# Fitting a minibinder to the flagellar chaperone FliS

The target is FliS from Methylococcales, a chaperone that holds flagellin before export. The sequence used may be a single domain of the protein. The site is a mostly helical surface where hydrophobic side chains lie among polar and charged ones.

Target sequence: MIRPRHTLEPYSQREKDFQTQPLPSNELVKMLFDTALESLLILPVLVERQDQVNKVREINRVMCIIYDLRELIDFERGGEFALSLSKLYSGMNQNLLEASKPNSKNQLANIQHVANILQQIKNTWDKAPDISVKNQWLH

Starting binder, 70 residues with three helices: MSIFARAFGLPEGETEEEAMRRMAESFEEAIREEERALESSDEEERERREELIQALKDALEALQALIQQL

Predicted structure:
């Protein structure tokens, strides 16, 4: 789904239905990263098999997740970092859009660029030390 | 709660500074991997990859500036 509010339909019904609490939990954001990475793992096989229908389906899924991640950015508190991160996410979606075209040159490389970046961001989770019980109690 | 922990799904209990430093490490690793892959890229692939690498570097630079303010 590629639909910021200013472009149009179909707009995510989920966001309208959940207007009361737009800030997600840490678990929801982790699930978004994991779901996007699962789709990116499948895509090289779909490219090799020339399965254009499922390729576009999986690419659209990742692009929608990246749009959701962009909407979570706190521009007021994030300053220049938030702007740079938004630009990064947009560039990733441009690579996915290019890969979605039938028989596009370098579609596998474009997919792998996005997968690498998302995997490295997710690796902060995998390399996070277990938060000590003392730190958890200080909150 | 840290806005970086929420925005990136990092574990609770981490300070904003800790989250920023871990994210900076992730961007540094992403940059290294993308630069390594440039060696095998054709001209069109190289241009797209360089654009993403620059976006990663811009984000890392902005993040490091935030860390220095702490």

All structures and effects on binding described here are computed predictions, not laboratory measurements. Each mutant is made from the best design so far, called the template, and compared with it. Replacements are always in the binder.

## 1. Glu29→Gln, Glu44→Tyr, Leu52→Tyr

Glu29 in helix 2 rests on target Gln120. In helix 3, Glu44 lies near target Glu98, and Leu52 nestles among target Gly91, Met92, His113 and Ile117. What do these three replacements do?

Prediction: The mutant ranks worse, with no reliable placement on FliS. Tyrosine may crowd the space around position 52, but no single replacement can be blamed.

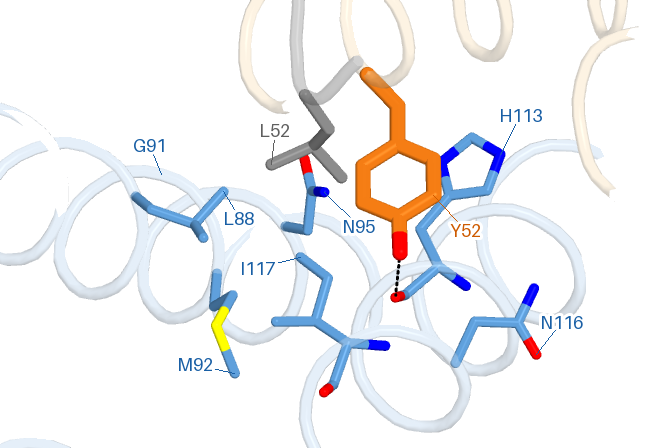
Leu52→Tyr, old side chain gray and new orange, with target residues including Gly91, Met92, His113 and Ile117 in blue. The close-ups each come from a single predicted structure, whose polar contacts are dashed; the discussion ignores those that don't recur across predictions.

## 2. Arg6→Ala

Arg6 in helix 1 leans against target Leu23. Does trimming it to alanine matter?

Prediction: The rank is about the same, so the template stays. Ala6 touches target Asp74 and Arg77 and forms a backbone hydrogen bond with the former. This may offset a lost backbone bond between binder Phe8 and target Trp125.

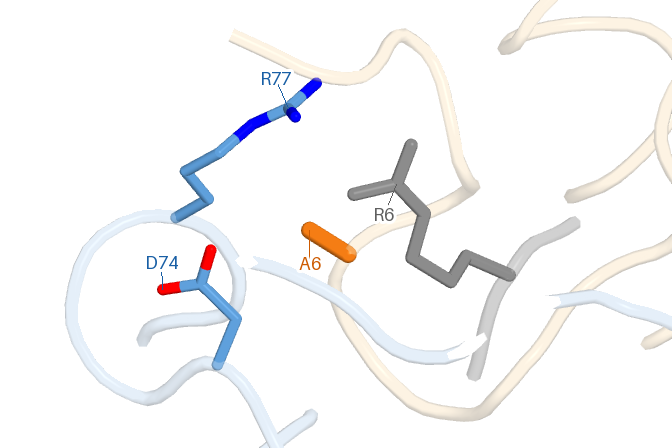
Arg6→Ala beside target Asp74 and Arg77, with the old binder overlaid on the new pose.

## 3. Glu33→His

Glu33 in helix 2 hydrogen-bonds to target Gln120. How does histidine compare?

Prediction: It ranks about level, and is not kept. His33 touches and hydrogen-bonds to target Asn116 instead, while binder Arg6 leaves target Leu23. One amide partner seems to stand in for another.

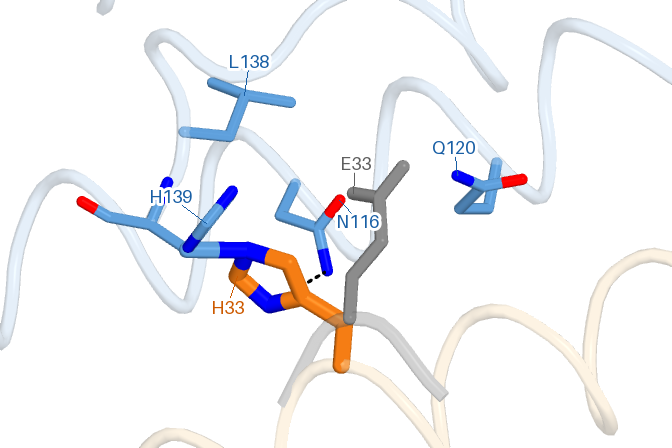
Glu33→His with target Asn116, Gln120, Leu138 and His139.

## 4. Glu34→Asn

Glu34 in helix 2 hydrogen-bonds to target His113 and Asn116. What happens with asparagine?

Prediction: This mutant ranks far worse, and its docking is uncertain. Shorter and uncharged, asparagine probably cannot engage both partners as glutamate does.

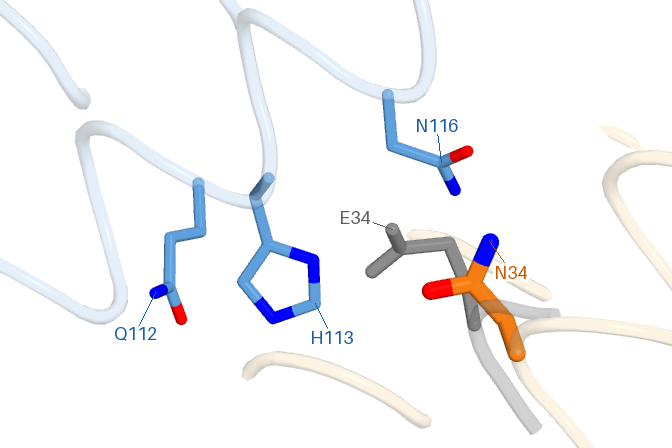
Glu34→Asn with target Gln112, His113 and Asn116.

## 5. Leu66→Ala

Leu66, late in helix 3, lies against target Phe81. How does alanine fare there?

Prediction: Alanine ranks worse, and no dependable complex emerges. A lone methyl group likely covers less of the aromatic ring than leucine does.

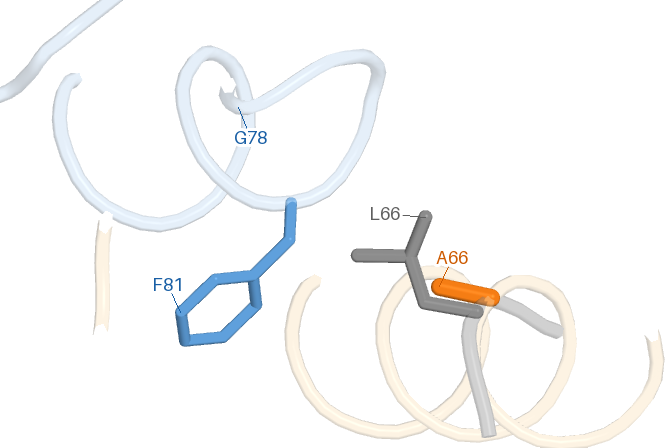
Leu66→Ala with target Gly78 and Phe81.

## 6. Glu44→Val

Glu44, early in helix 3, sits close to target Glu98, another negative charge. What follows from putting valine there?

Prediction: The design ranks worse and has no clear binding position. Any relief from repulsion may be outweighed by a cost to the fold, since negative charge tends to stabilize the start of a helix.

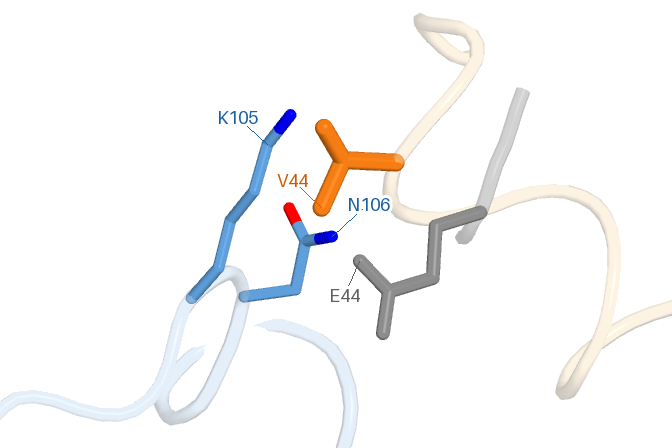
Glu44→Val, overlaid on the template's pose, with target Lys105 and Asn106.

## 7. Glu12→Leu

Glu12, in the loop after helix 1, only grazes target Asn26. Does leucine make a difference?

Prediction: It ranks worse, with that contact still marginal. Binder Ser26 gains a hydrogen bond to target Thr124, but binder Phe8 and Arg22 lose theirs to target Trp125 and Thr124, respectively. The harm may be indirect, through a rearranged loop.

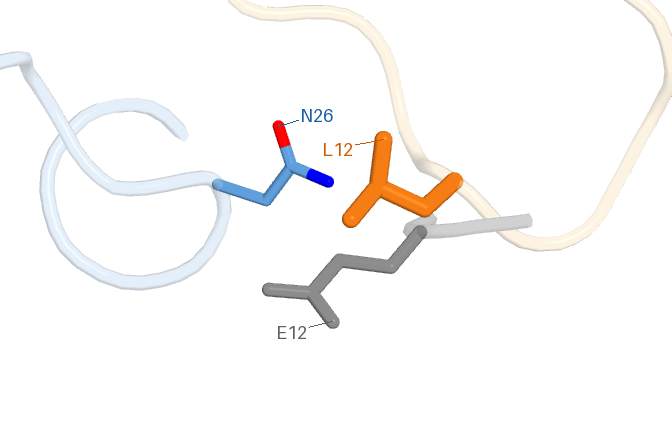
Glu12→Leu beside target Asn26.

## 8. Gly13→Pro

Gly13, in the same loop, has no lasting contact with FliS. What does proline do?

Prediction: Proline ranks worse, leaving the binder's placement in doubt. Its ring may forbid a backbone shape that flexible glycine allows.

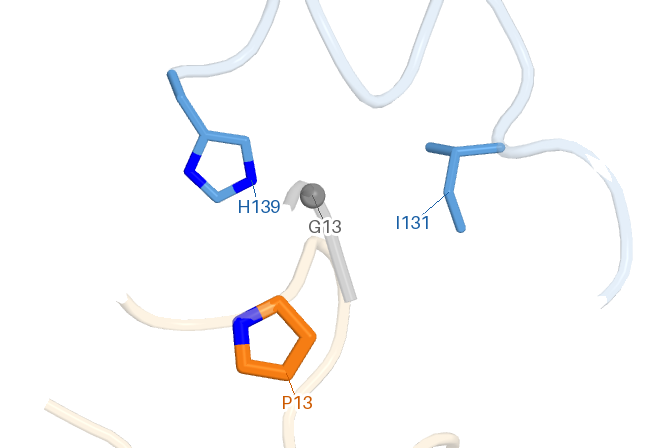
Gly13→Pro, overlaid on the template's pose, with target Ile131 and His139.

## 9. Arg6→Tyr

The template still has Arg6 of helix 1 against target Leu23. How does an aromatic ring compare?

Prediction: The ranking hardly moves, and arginine stays. Tyr6 brushes target Leu72 and Ile73. Binder Glu34 gains packing against target His113, while binder Phe8 and Leu10 lose backbone hydrogen bonds to FliS. As with alanine, the side chain here seems to matter little.

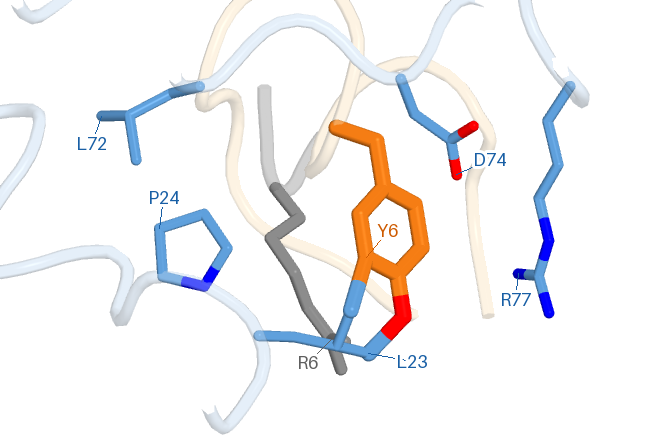
Arg6→Tyr near target Leu23, Leu72, Asp74 and Arg77, with the old binder overlaid on the new pose.

## 10. Ala19→Met

Ala19 in helix 2 makes no consistent target contact. What comes of a longer side chain?

Prediction: The mutant ranks better and becomes the template. Met19 just reaches target Thr124 and Trp125. Binder Ser26 gains a hydrogen bond to target Thr124, binder Glu34 and Glu45 settle against target His113 and Asn106, and binder Leu52 leaves that histidine. The benefit may lie in these wider adjustments more than in methionine's own light contact.

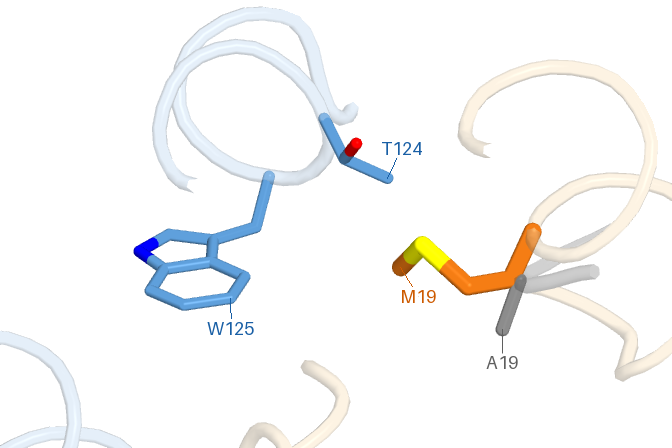
Ala19→Met with target Thr124 and Trp125.

## 11. Met23→Leu, Glu47→Arg, Ala55→Gln

Met23 in helix 2 contacts target Ile121 and Thr124. In helix 3, Glu47 has no regular target partner, and Ala55 meets target Leu88. How does this combination fare?

Prediction: It ranks better, and all three replacements carry forward. Leu23 lies against target Phe81, Gln55 stays on target Leu88, and Arg47 remains unengaged. Binder Leu52 regains target His113 as binder Arg49 loses its hydrogen bond there. Hydrophobic packing may improve, but the credit cannot be divided.

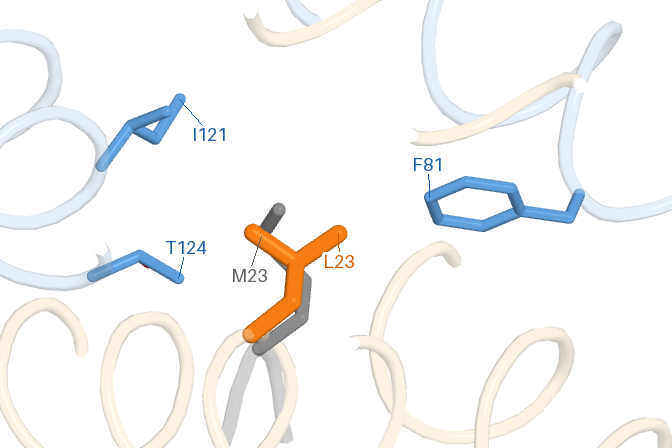
Met23→Leu with target Phe81, Ile121 and Thr124.

## 12. Phe4→Glu

Phe4 in helix 1 presses against target Phe81. What is the effect of glutamate?

Prediction: Glutamate ranks far worse. The binder shifts, Glu4 meets target Arg77, and contacts such as binder Phe8 with target Ile121 disappear. A carboxylate is probably a poor substitute for packing between aromatic rings, even with an arginine nearby.

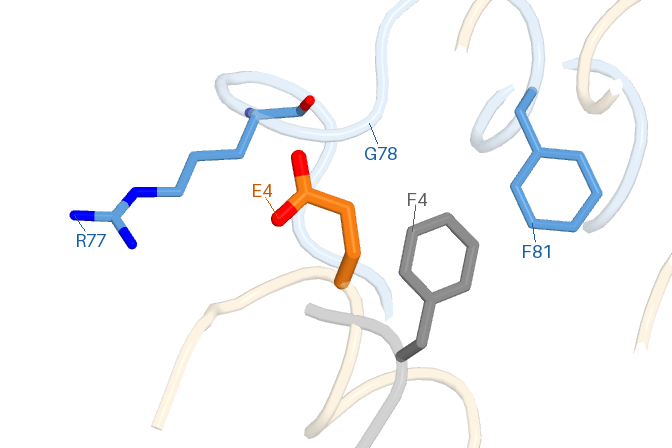
Phe4→Glu with target Arg77, Gly78 and Phe81.

## 13. Glu44→Ile

In the current template, Glu44 of helix 3 has no persistent target contact. Does isoleucine change anything?

Prediction: The result ranks far worse, although Ile44 finds no partner either. Scattered gains and losses elsewhere do not explain the drop. Every replacement tried here removes the charge, again suggesting a role in steadying the binder's helix.

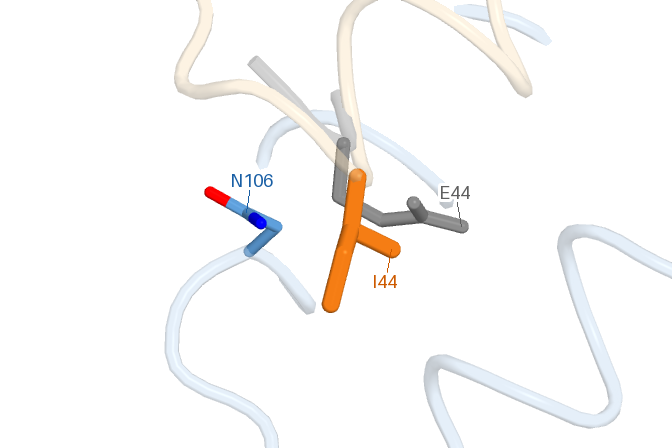
Glu44→Ile with target Asn106.

## 14. Arg22→Ile, Leu23→Arg, Leu52→Tyr

In helix 2, Arg22 touches target Thr124 and Ala128, and Leu23 touches target Phe81. Leu52 in helix 3 contacts target Gly91, Met92, His113 and Ile117. What happens when all three change?

Prediction: The mutant ranks far worse and cannot be placed with confidence. A charge in a hydrophobic patch, crowding by tyrosine and the loss of arginine's contacts are all plausible causes.

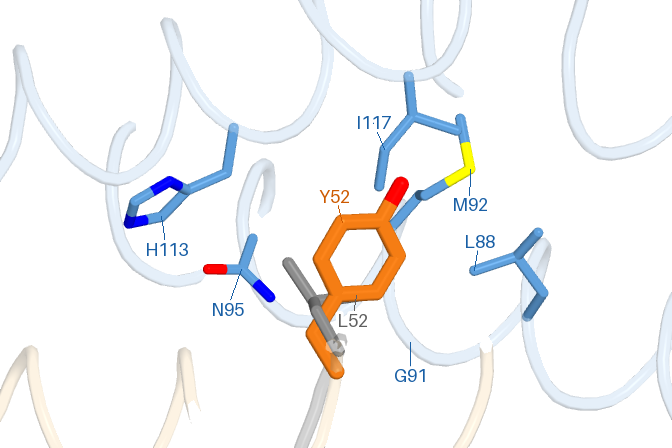
Leu52→Tyr, overlaid on the template's pose, among target Gly91, Met92, His113 and Ile117.

## 15. Leu63→Phe

Leu63 in helix 3 also rests on target Phe81. How does phenylalanine do in its place?

Prediction: It ranks far worse, with no trustworthy arrangement of the complex. Several binder side chains already surround that target ring, so a larger, rigid one may not fit.

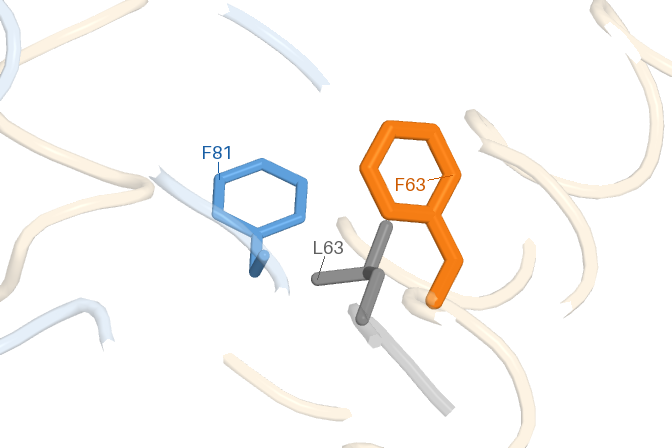
Leu63→Phe beside target Phe81.

## 16. Leu10→Gln

Leu10, in the loop after helix 1, touches target Thr124 and Trp125, and its backbone hydrogen-bonds to target Asn26. What does a polar side chain do here?

Prediction: Glutamine ranks better and joins the template. It keeps the backbone bond but gives up the packing. Binder Arg6 and Ser26 gain packing on target Leu72 and Gln120, while binder Leu23 and Phe27 lose it on target Phe81 and Leu88. These exchanges offer no clear explanation, though glutamine may suit a partly exposed loop.

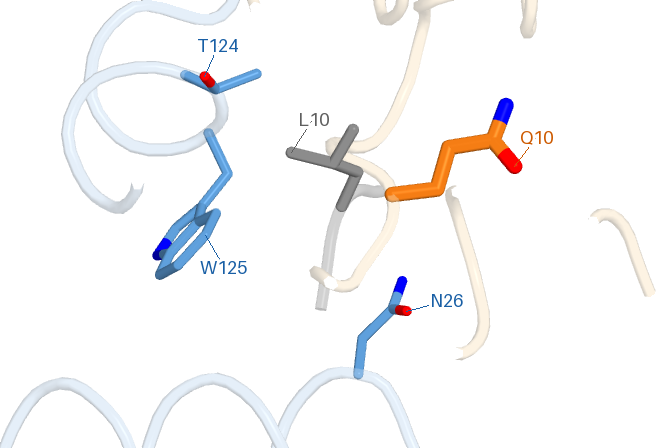
Leu10→Gln with target Asn26, Thr124 and Trp125.

## 17. Ile3→Val, Ser26→Asn, Leu52→Phe

Ile3 in helix 1 contacts target Asp74 and Arg77, and Ser26 in helix 2 hydrogen-bonds to target Gln120 and Thr124. Leu52 in helix 3 keeps its pocket by target Met92 and Ile117. Where does this mutant rank?

Prediction: It ranks far worse, and its binding geometry is unresolved. Phenylalanine may overfill the pocket, or asparagine may disrupt serine's close hydrogen bonds, but neither effect is isolated.

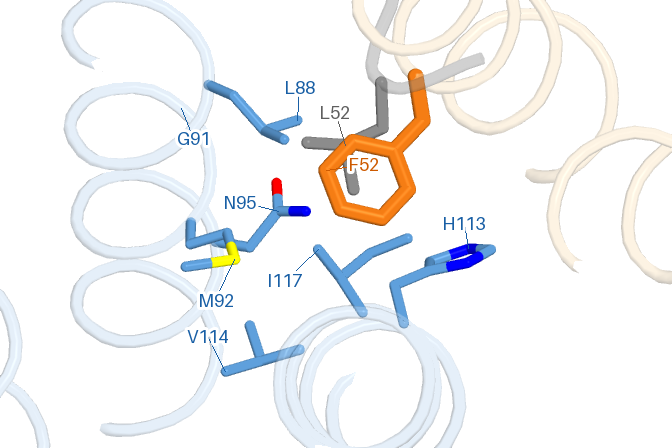
Leu52→Phe among target Gly91, Met92, His113, Val114 and Ile117.

## 18. Leu23→Ile, Glu45→Val, Leu52→Met

Leu23 in helix 2 now only skims target Ile121 and Thr124. In helix 3, Glu45 touches target Asn106 and Ala109 and hydrogen-bonds to target His113, which also lines the pocket around binder Leu52. What is the combined effect?

Prediction: The trio ranks far worse, yielding no convincing docked structure. Valine cannot make glutamate's side-chain hydrogen bond, which may contribute, as may the altered shapes at both leucine positions.

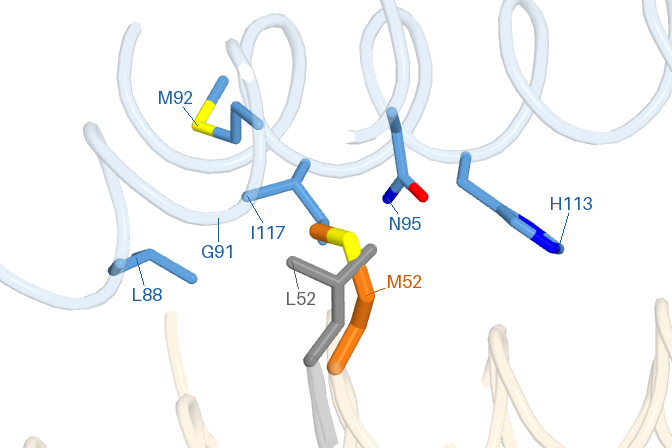
Leu52→Met among target Gly91, Met92, His113 and Ile117.

## 19. Glu29→Asn, Ala30→Glu, Leu66→Met

Glu29 and Ala30 in helix 2 both lie against target Gln120, while Leu66 in helix 3 now only brushes target Phe81. How do these replacements fare?

Prediction: Together they rank far worse, and the binder moves. Asn29 loses contact, Glu30 meets target Asn116, and Met66 reaches target Phe81. Binder Gln10 loses its bond to target Asn26, and binder Arg22 nears the like charge of target Lys127. Extra bulk at position 30 may push helix 2 aside, though it is not tested alone.

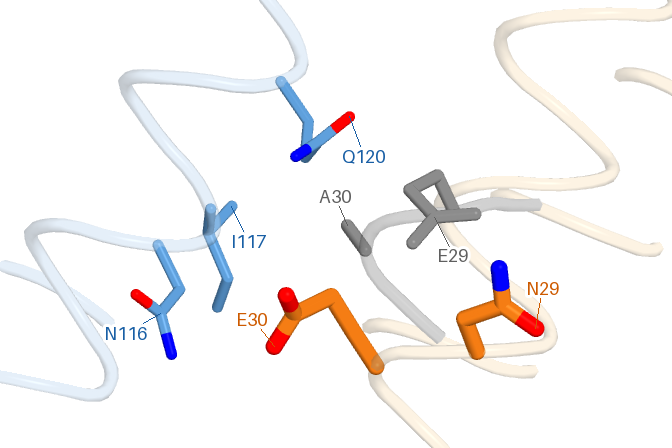
Ala30→Glu and Glu29→Asn with target Asn116, Ile117 and Gln120.

## What the predictions favor

The best design is mutant 16, which carries Leu10→Gln, Ala19→Met, Met23→Leu, Glu47→Arg and Ala55→Gln. It ranks far better than the start, and its interface is predicted with confidence.

Its sequence: MSIFARAFGQPEGETEEEMMRRLAESFEEAIREEERALESSDEEERRRREELIQQLKDALEALQALIQQL

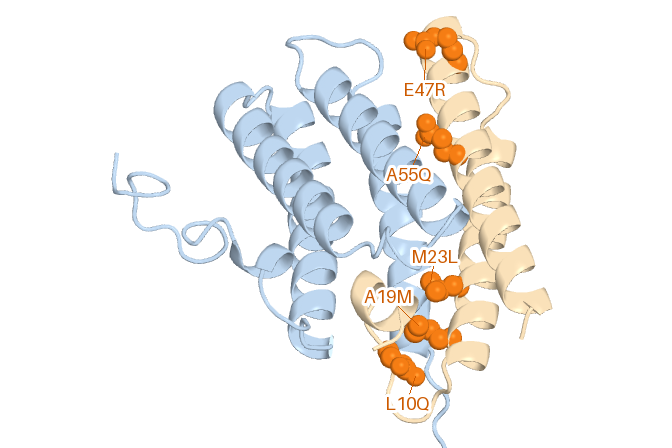
The whole final complex, with the target pale blue, the binder pale orange and side chains that differ from the start as orange spheres.

The predictions favor a closely fitted hydrophobic center. Binder Phe4, Phe8, Phe27, Ala62 and Leu63 gather around target Phe81, with an aromatic ring preferred to glutamate at position 4 and leucine preferred to phenylalanine at 63. Binder Leu56 covers target Leu88 and Ile117, and binder Leu52 fills the neighboring pocket. Every mutant replacing Leu52 ranks worse, though always with other replacements present.

Around this center, the modelled interface relies on polar side chains of suitable length. Binder Glu34 bridges target His113 and Asn116, binder Glu45 also bonds to that histidine, and binder Arg48 pairs with target Glu98. Binder Arg22, Ser26 and Glu33 hydrogen-bond along the target stretch from Gln120 to Lys127. At the edge, methionine is favored at binder position 19 and glutamine at 10, while positions 6 and 33 tolerate the replacements tried.

The predictions argue against bringing charge into the cluster around target Phe81, shortening binder Glu34 or Leu66, placing proline at binder position 13, and trading binder Glu12 or Glu44 for hydrophobic residues, even though those glutamates make little direct contact with FliS.